# Mutating a minibinder against a DUF1573 domain-containing protein

The starting design is a 65-residue minibinder that lays two of its strands alongside strands of its target, a DUF1573 domain-containing protein.

Target sequence: MKTLKSLTALSLGTLCLAFNTQVIAKEATPAKASQATQQVAKASDNIDKYLAINIGNREMVVDENGQALSAFKHEITNIGQKPIKNIQWVGVYVNNRKVIYSQDMQINLETPLQPGKSININLQIPFVQLAEDARKVFMNQQEKIDVYPIERVILFGDKTVLSDR

Starting binder: MLFNRKRRWLTLRIKLKDGSGSSSASGISVSVEYLDGEPITIRISIDDGSKDEEINRYVEEKILP

Folding the sequences together gives this model.
């Protein structure tokens, strides 16, 4: 896998002492200066070569019971060359440069997501689940809400893990 | 990691028929299109998280222009 050499062989597994994940506190100390520089430059670039999560604009929907909901369509695509078994991220909802809502998300796939394939997910959140300040923004269709996936984690079918967490 | 948060998890198991399916719990609904037709498990935190100063700082510094 020559195309994966820059992502797996040298930068992740061999440089860091992270294989003892139960003692993560040690990792923060030994390379804090150089790892901080690398993480700023490389962290999201690594995952962006394997995974695309596109989250659409808020849509307002009324369910069968007459309850108003905000809907967010997600298109999640495997843009790498390895099947994906599990995907995690934090969806942060931003209005006027401030985070007004967030959710931790995890998808487990019994059949791994194959390269080039997508999953479409429509997440519907009732306004009653939102705190008062967020609810006012969600209920006003003139307010713009952008959603960003952060802290992403991929578990591949071969059991390797890639994270910008 | 950057965000050490205690979360309650809502677990939705979604059976797919002809590549689509949906499930709901606690008022949150998810519909899925995935052509493999196998069940998908989605876990969603039900805590807000928006008051977390670490998340706000990270987003302001690393995500927003």
């Amino acid at each position: 896998m020559k195309t994966l050499k820059s992502l797996t062989a040298l930068s992740l597994g061999t440089l860091c002492l992270a294989f003892n994940t139960q003692v993560i506190a040690k990792e923060a100390t030994p390379a804090k200066a150089s790892q901080a520089t690398q993480q700023v430059a490389k962290a999201s670039d690594n995952i962006d070569k394997y995974l695309a999560i596109n989250i659409g604009n808020r849509e307002m929907v009324v369910d069968e019971n007459g309850q108003a909901l905000s809907a967010f369509k997600h298109e999640i695509t495997n843009i790498g060359q390895k099947p994906i078994k599990n995907i995690q991220w934090v969806g942060v909802y931003v209005n006027n440069r401030k985070v007004i809502y967030s959710q931790d998300m995890q998808i487990n796939l019994e059949t791994p997501l194959q390269p080039g394939k997508s999953i479409n997910i429509n997440l519907q959140i009732p306004f009653v689940q939102l705190a008062e300040d967020a609810r006012k923004v969600f209920m006003n269709q003139q307010e713009k809400i952008d959603v960003y996936p952060i802290e992403r984690v991929i578990l591949f079918g071969d059991k390797t893990v890639l994270s910008d967490r | 990691m950057l965000f050490n948060r205690k979360r309650r998890w809502l677990t939705l198991r979604i059976k797919l028929k002809d590549g689509s399916g949906s499930s709901s719990a606690s008022g949150i609904s998810v519909s899925v299109e995935y052509l493999d037709g196998e069940p998908i498990t989605i876990r969603i935190s039900i805590d807000d998280g928006s008051k977390d100063e670490e998340i706000n700082r990270y987003v302001e510094e690393k995500i927003l222009p």

Binder strand 3 makes backbone hydrogen bonds with target Asn120, Asn122 and Gln124, and strand 4 with target Asp104, Gln106 and Asn108. The loop between them meets target Leu109 to Leu113, while the binder's helix lies over target Val92, Val99, Tyr148 and Ile150.

All structures and binding outcomes here are predictions from modeled interfaces, not measurements. Each candidate is made from, and compared with, the baseline: the best design so far.

## Ile55 to His

Binder Ile55, in the helix, grazes target Val92 and Ser102. What does histidine do here?

Result: Computed binding goes down sharply. His55 hydrogen-bonds to target Glu151, but the pose shifts, binder Tyr34 loses target Leu109, and binder Arg7 nears the like-charged target Arg165. A polar ring probably fits this largely nonpolar patch poorly.

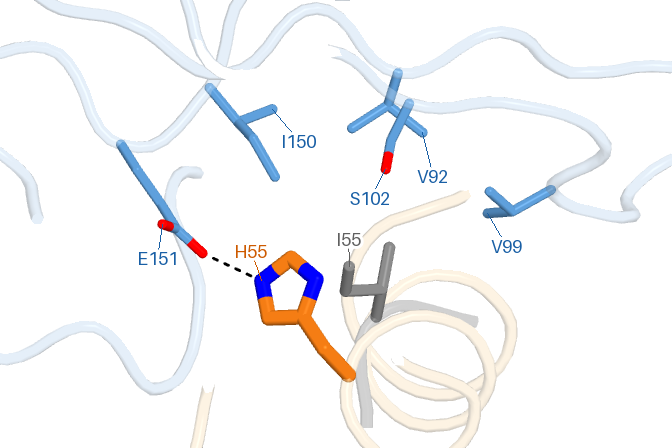
Ile55 to His near target Val92, Val99 and Glu151, with the old side chain gray, the new one orange and target residues blue. Only one of the repeated predictions is pictured each time, with dashes for its possible hydrogen bonds; a bond that most other predictions lack is treated as absent in the text.

## Val32 to Ile

Binder Val32, on strand 3, brushes target Ile119, Asn120 and Ile121. Does a larger side chain matter?

Result: Expected affinity is about unchanged, so the baseline stays. Ile32 makes the same light contacts, suggesting that the extra carbon finds little to grip.

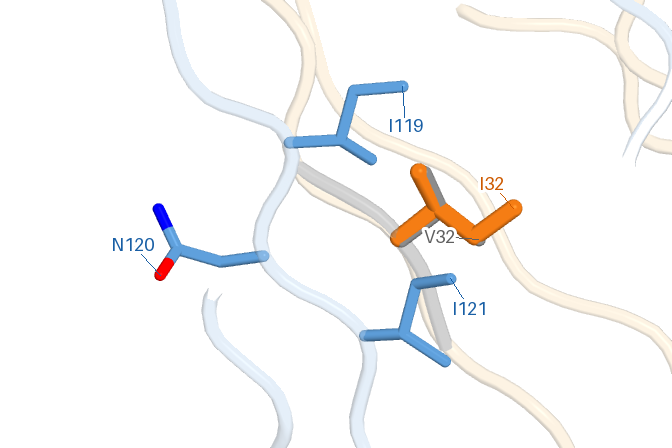
Val32 to Ile beside target Ile119, Asn120 and Ile121.

## Tyr34 to Phe, Ile42 to Val, Ser45 to Glu, Gly49 to Glu

Binder Tyr34, in the loop after strand 3, rests on target Leu109, Leu113 and Ile119 and hydrogen-bonds to the backbone of target Thr111, Pro112 and Leu113. On strand 4, binder Ile42 skims target Met105 and Ile107, and Ser45 bonds to target Asp104. Binder loop residue Gly49 grazes target Ser102. How does the combination fare?

Result: It is expected to be a weaker binder. Phe34 keeps the nonpolar contacts but lacks the hydroxyl for those hydrogen bonds, and Val42 remains in light contact. Both glutamates make backbone bonds yet bring negative charge near target Asp104. Repulsion is plausible, though no mutation is isolated.

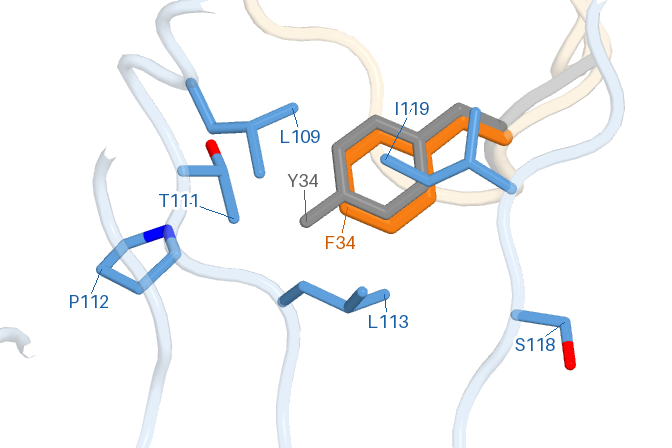
Tyr34 to Phe among target Leu109, Thr111, Pro112, Leu113 and Ile119.

## Ser50 to Tyr

Binder Ser50, in the loop before the helix, sits against target Val99, Ile100 and Tyr101. What happens with an aromatic ring?

Result: Computed binding holds about level, and the mutation is not kept. Tyr50 only brushes target Tyr101 and Ser102, and binder Asp48 leaves target Tyr101. These loop contacts seem to count for little.

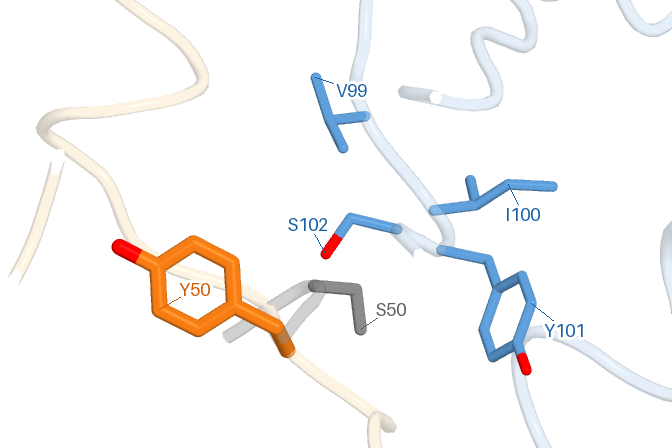
Ser50 to Tyr beside target Val99, Ile100, Tyr101 and Ser102.

## Gly27 to Pro

Binder Gly27, in the loop before strand 3, lightly contacts target Leu69, Gln124 and Pro126. How does a rigid residue compare?

Result: Little change in affinity is expected, and the baseline stands. Pro27 settles against target Gln129, while binder Ser26 loses its backbone bond to that residue. Gains and losses here and elsewhere may cancel.

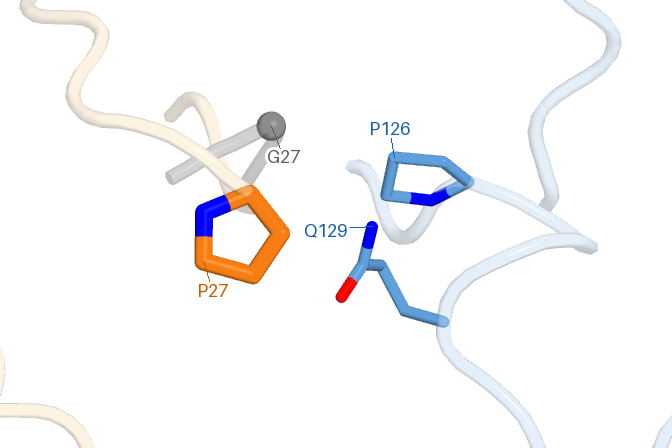
Gly27 to Pro near target Pro126 and Gln129.

## Ile63 to Val

Binder Ile63, at the helix end, leans on target Tyr148 and Ile150. What follows from removing a carbon?

Result: The candidate is expected to bind about as well, leaving the baseline in place. Val63 loses target Ile150 but keeps Tyr148, so a smaller nonpolar group apparently suffices.

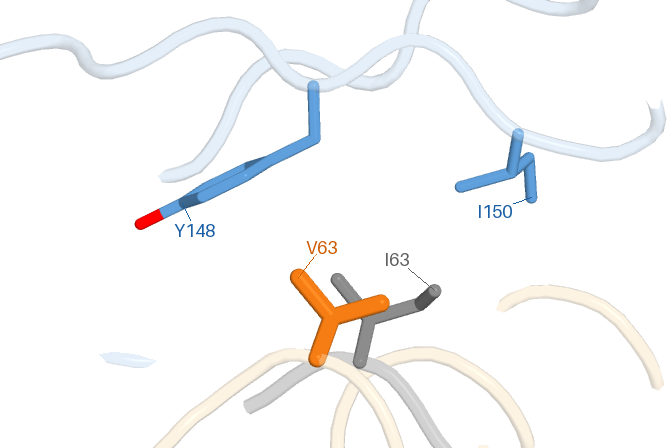
Ile63 to Val against target Tyr148 and Ile150.

## Gly27 to Arg, Glu33 to Leu, Tyr34 to Ala, Ser50 to Gly

Binder Gly27 lies near target Pro126, and Glu33 pairs its backbone with target Asn120. Binder Tyr34 spans target Leu109, Leu113 and Ile119, and Ser50 touches target Val99 to Tyr101. What do these mutations do together?

Result: The set is expected to reduce affinity greatly. Arg27 bonds to target Gln67, Leu33 preserves the strand pairing, and Gly50 makes a backbone bond to target Ser102. Ala34, however, loses tyrosine's packing and hydrogen bonds. That emptied space is a likely contributor, but the other mutations cannot be excluded.

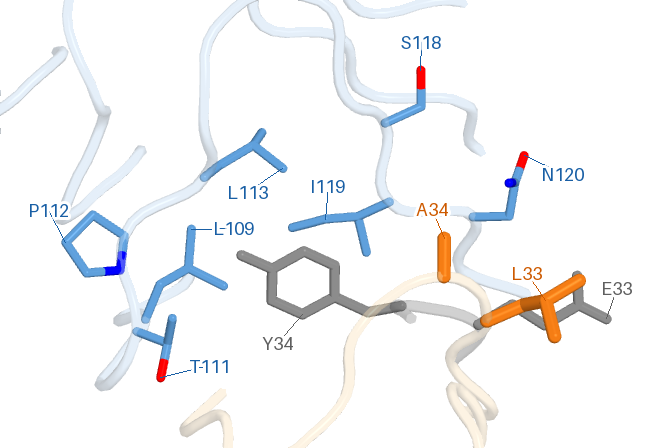
Tyr34 to Ala and Glu33 to Leu near target Leu109, Leu113, Ile119 and Asn120.

## Tyr34 to Met

Binder Tyr34 offers a ring to target Leu109, Leu113 and Ile119 and a hydroxyl to the nearby target backbone. How does a flexible chain compare?

Result: Computed binding barely moves, and tyrosine stays. Met34 gives up the hydrogen bonds and target Leu113 but still reaches Leu109 and Ile119. Nonpolar reach may matter more than the hydroxyl, although a new backbone bond from binder Gly49 to target Ser102 could compensate.

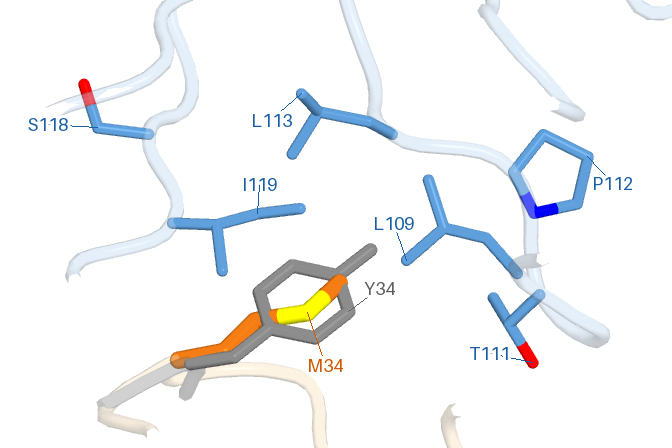
Tyr34 to Met near target Leu109, Leu113 and Ile119.

## Ile63 to Asp

Binder Ile63 covers target Tyr148 and Ile150. What does a negative charge do here?

Result: A much weaker binder is expected. The complex cannot be placed reliably, so its contacts are unknown. Since valine is tolerated, the likely problem is the cost of stripping water from a carboxylate against nonpolar side chains.

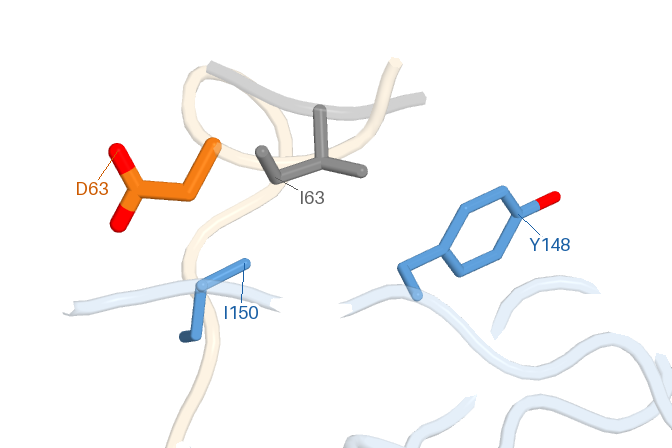
Ile63 to Asp at target Tyr148 and Ile150.

## Tyr34 to Leu

Binder Tyr34 extends to target Leu109, Leu113 and Ile119. How does a branched nonpolar residue fare?

Result: Computed binding goes down. Leu34 merely skims target Ser118 and Ile119. Unlike methionine it misses target Leu109, which suggests that this site needs length as well as nonpolar character.

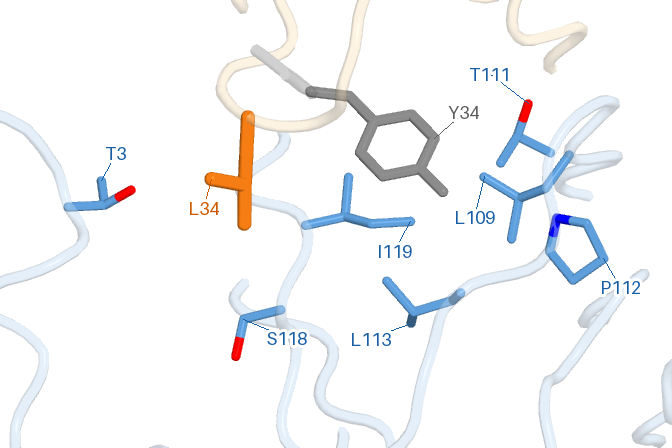
Tyr34 to Leu near target Leu109, Ser118 and Ile119.

## Arg5 to Glu

Binder Arg5, in an early loop, forms a salt bridge with target Glu151. What does reversing its charge do?

Result: Affinity is expected to stay much the same, and the baseline is retained. Glu5 has no lasting contact with the target, while binder Ile55 settles onto target Val92. The salt bridge seems dispensable, perhaps because water competes for both charges.

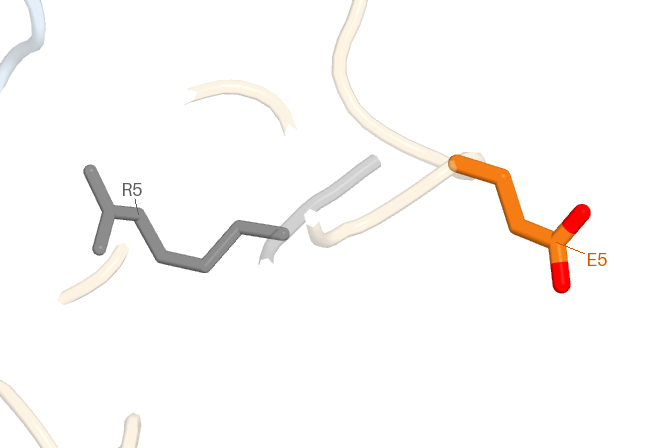
Arg5 to Glu, with the old binder laid onto the new pose and no target residue close enough to draw.

## Val59 to Thr

Binder Val59, in the helix, presses against target Val92 and Val99. What happens when a hydroxyl replaces a methyl?

Result: The mutation is expected to reduce affinity severely, and no trustworthy pose emerges. Threonine has nearly valine's shape, so polarity is the probable cause: the target valines offer a hydroxyl no side-chain partner.

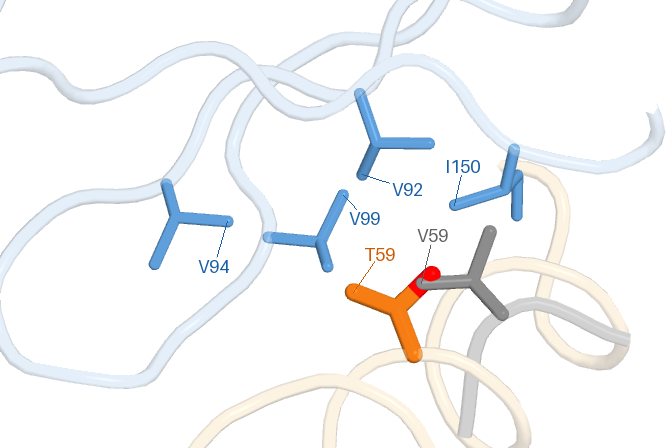
Val59 to Thr among target Val92, Val94, Val99 and Ile150.

## Ser29 to Asp, Val32 to Ile, Glu38 to Asp, Ile55 to Glu

On strand 3, binder Ser29 pairs its backbone with target Gln124, and Val32 brushes target Ile119. Binder loop residue Glu38 touches target Thr111, and Ile55 grazes target Val92. What is the combined effect?

Result: Computed binding goes far down, and the pose is too uncertain to read. Ile32 is neutral alone, which points toward the other mutations. Glu55 would put charge where histidine also fares badly, and Asp29 could disfavor the strand, but neither is tested separately.

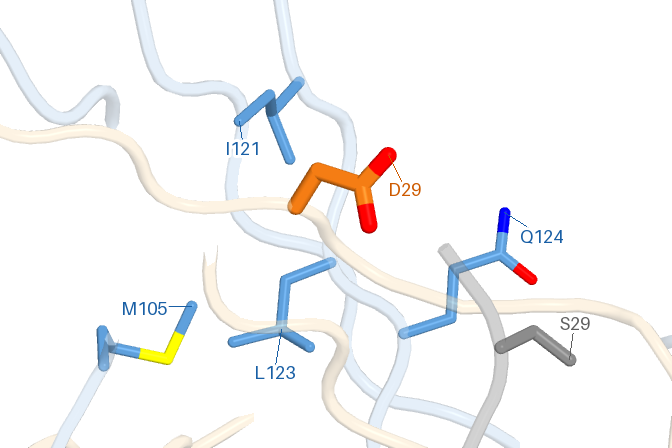
Ser29 to Asp, laid onto the earlier design's pose, near target Met105, Ile121, Leu123 and Gln124.

## Asn56 to Gln

Binder Asn56, in the helix, rests on target Val99. What does a longer amide do?

Result: It is expected to enhance affinity, and this candidate becomes the baseline. Gln56 hydrogen-bonds to the backbone of target Arg97 and Val99, probably because the extra methylene brings its amide within reach. The gain comes despite loss of the binder's Arg5 salt bridge.

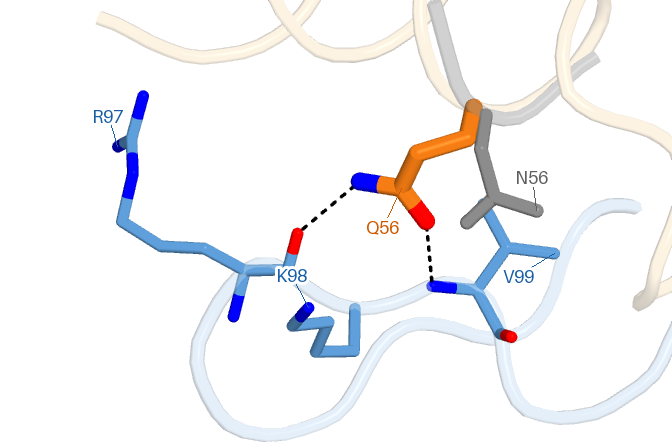
Asn56 to Gln beside target Arg97, Lys98 and Val99.

## Leu35 to Asp, Glu38 to Lys, Lys51 to Pro, Ile55 to Leu

In the baseline's loops, binder Leu35 has no stable target contact, Glu38 skims target Glu110 and Thr111, and Lys51 grazes target Asp133. Binder Ile55 now lies against target Val92 and Val99. How does this set fare?

Result: The candidate is expected to be a stronger binder, and all four mutations join the baseline. Pro51 nestles against target Val99 and Ile100, and Leu55 stays on Val99. Lys38 contacts target Glu110, replacing a like charge with an opposite one. Asp35 remains free, while binder Asp36 gains a hydrogen bond to target Thr111. Nonpolar coverage and charge matching may both help, but their shares are unknown.

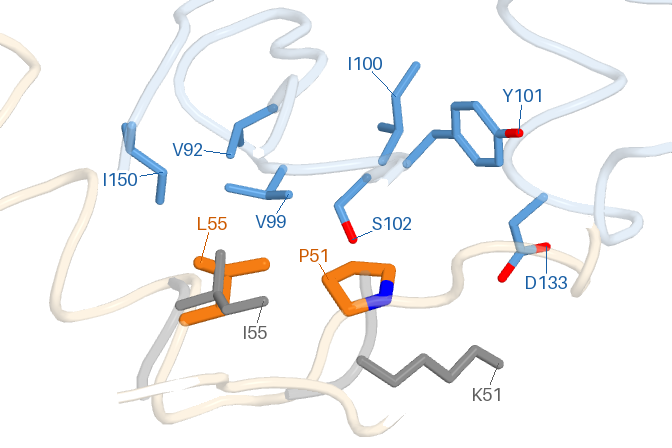
Ile55 to Leu and Lys51 to Pro near target Val92, Val99 and Ile100.

## Ser29 to Thr

Binder Ser29 lies against target Gln124 and pairs with its backbone. Does an added methyl matter?

Result: Computed binding is essentially steady, so serine stays. Thr29 keeps both interactions, as fits a pairing made through the main chain.

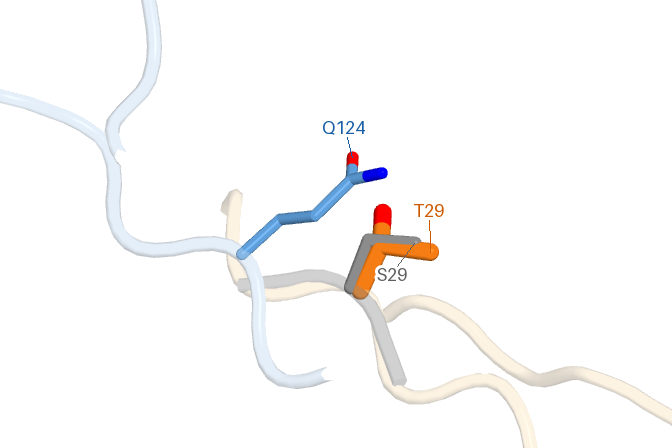
Ser29 to Thr beside target Gln124.

## Tyr34 to Ile

In the current baseline, binder Tyr34 still contacts target Leu109, Leu113 and Ile119 and bonds to the adjacent backbone. What does isoleucine do?

Result: It is expected to reduce affinity and is not kept. Ile34 retains only target Ile119. Binder Asp35 gains a salt bridge to target Lys117, but binder Lys38 leaves target Glu110. Like leucine, isoleucine seems too short to reach target Leu109.

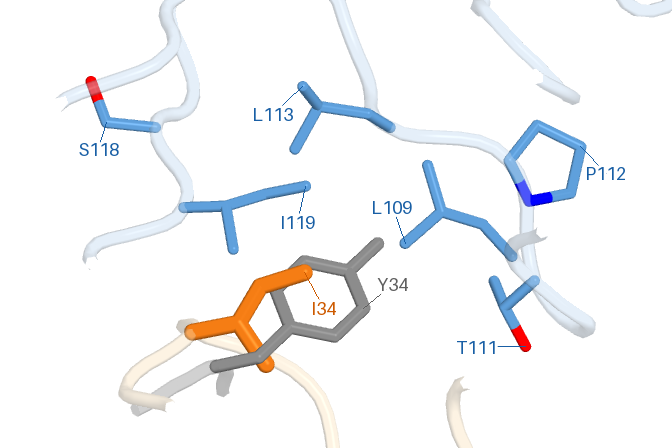
Tyr34 to Ile near target Leu109, Leu113 and Ile119.

## What this target wants

The best design carries Leu35 to Asp, Glu38 to Lys, Lys51 to Pro, Ile55 to Leu and Asn56 to Gln. It is expected to be a much stronger binder than the start, and its interface is modeled with confidence.

Final binder: MLFNRKRRWLTLRIKLKDGSGSSSASGISVSVEYDDGKPITIRISIDDGSPDEELQRYVEEKILP

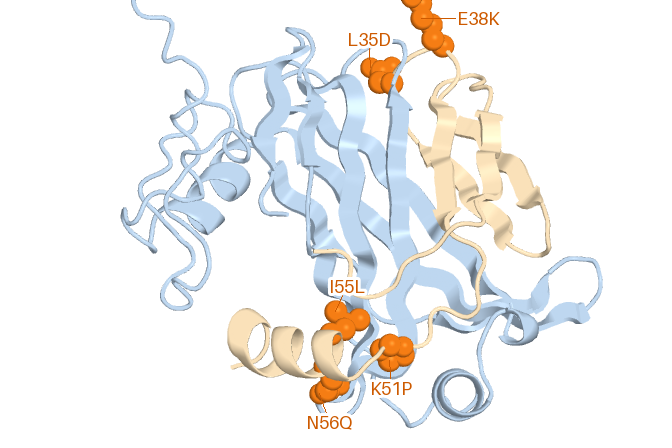
The final complex, with the target pale blue, the binder pale orange and side chains that differ from the start as orange spheres.

The predictions favor keeping binder strands 3 and 4 paired with the target's backbone, with a long side chain at binder position 34 reaching target Leu109 and Ile119. Tyrosine or methionine serves there, while leucine and isoleucine fall short.

On the binder helix, they favor nonpolar residues facing target Val92, Val99, Tyr148 and Ile150: leucine or isoleucine at 55, valine at 59, and isoleucine or valine at 63. Glutamine at 56 adds hydrogen bonds to the target backbone beside this patch. Binder Pro51 and Lys38 are favored only as part of a group, and the Arg5 salt bridge appears optional.

Above all, the predictions argue against polar or charged side chains at binder positions 55, 59 and 63 and, less certainly, against placing acidic residues near target Asp104.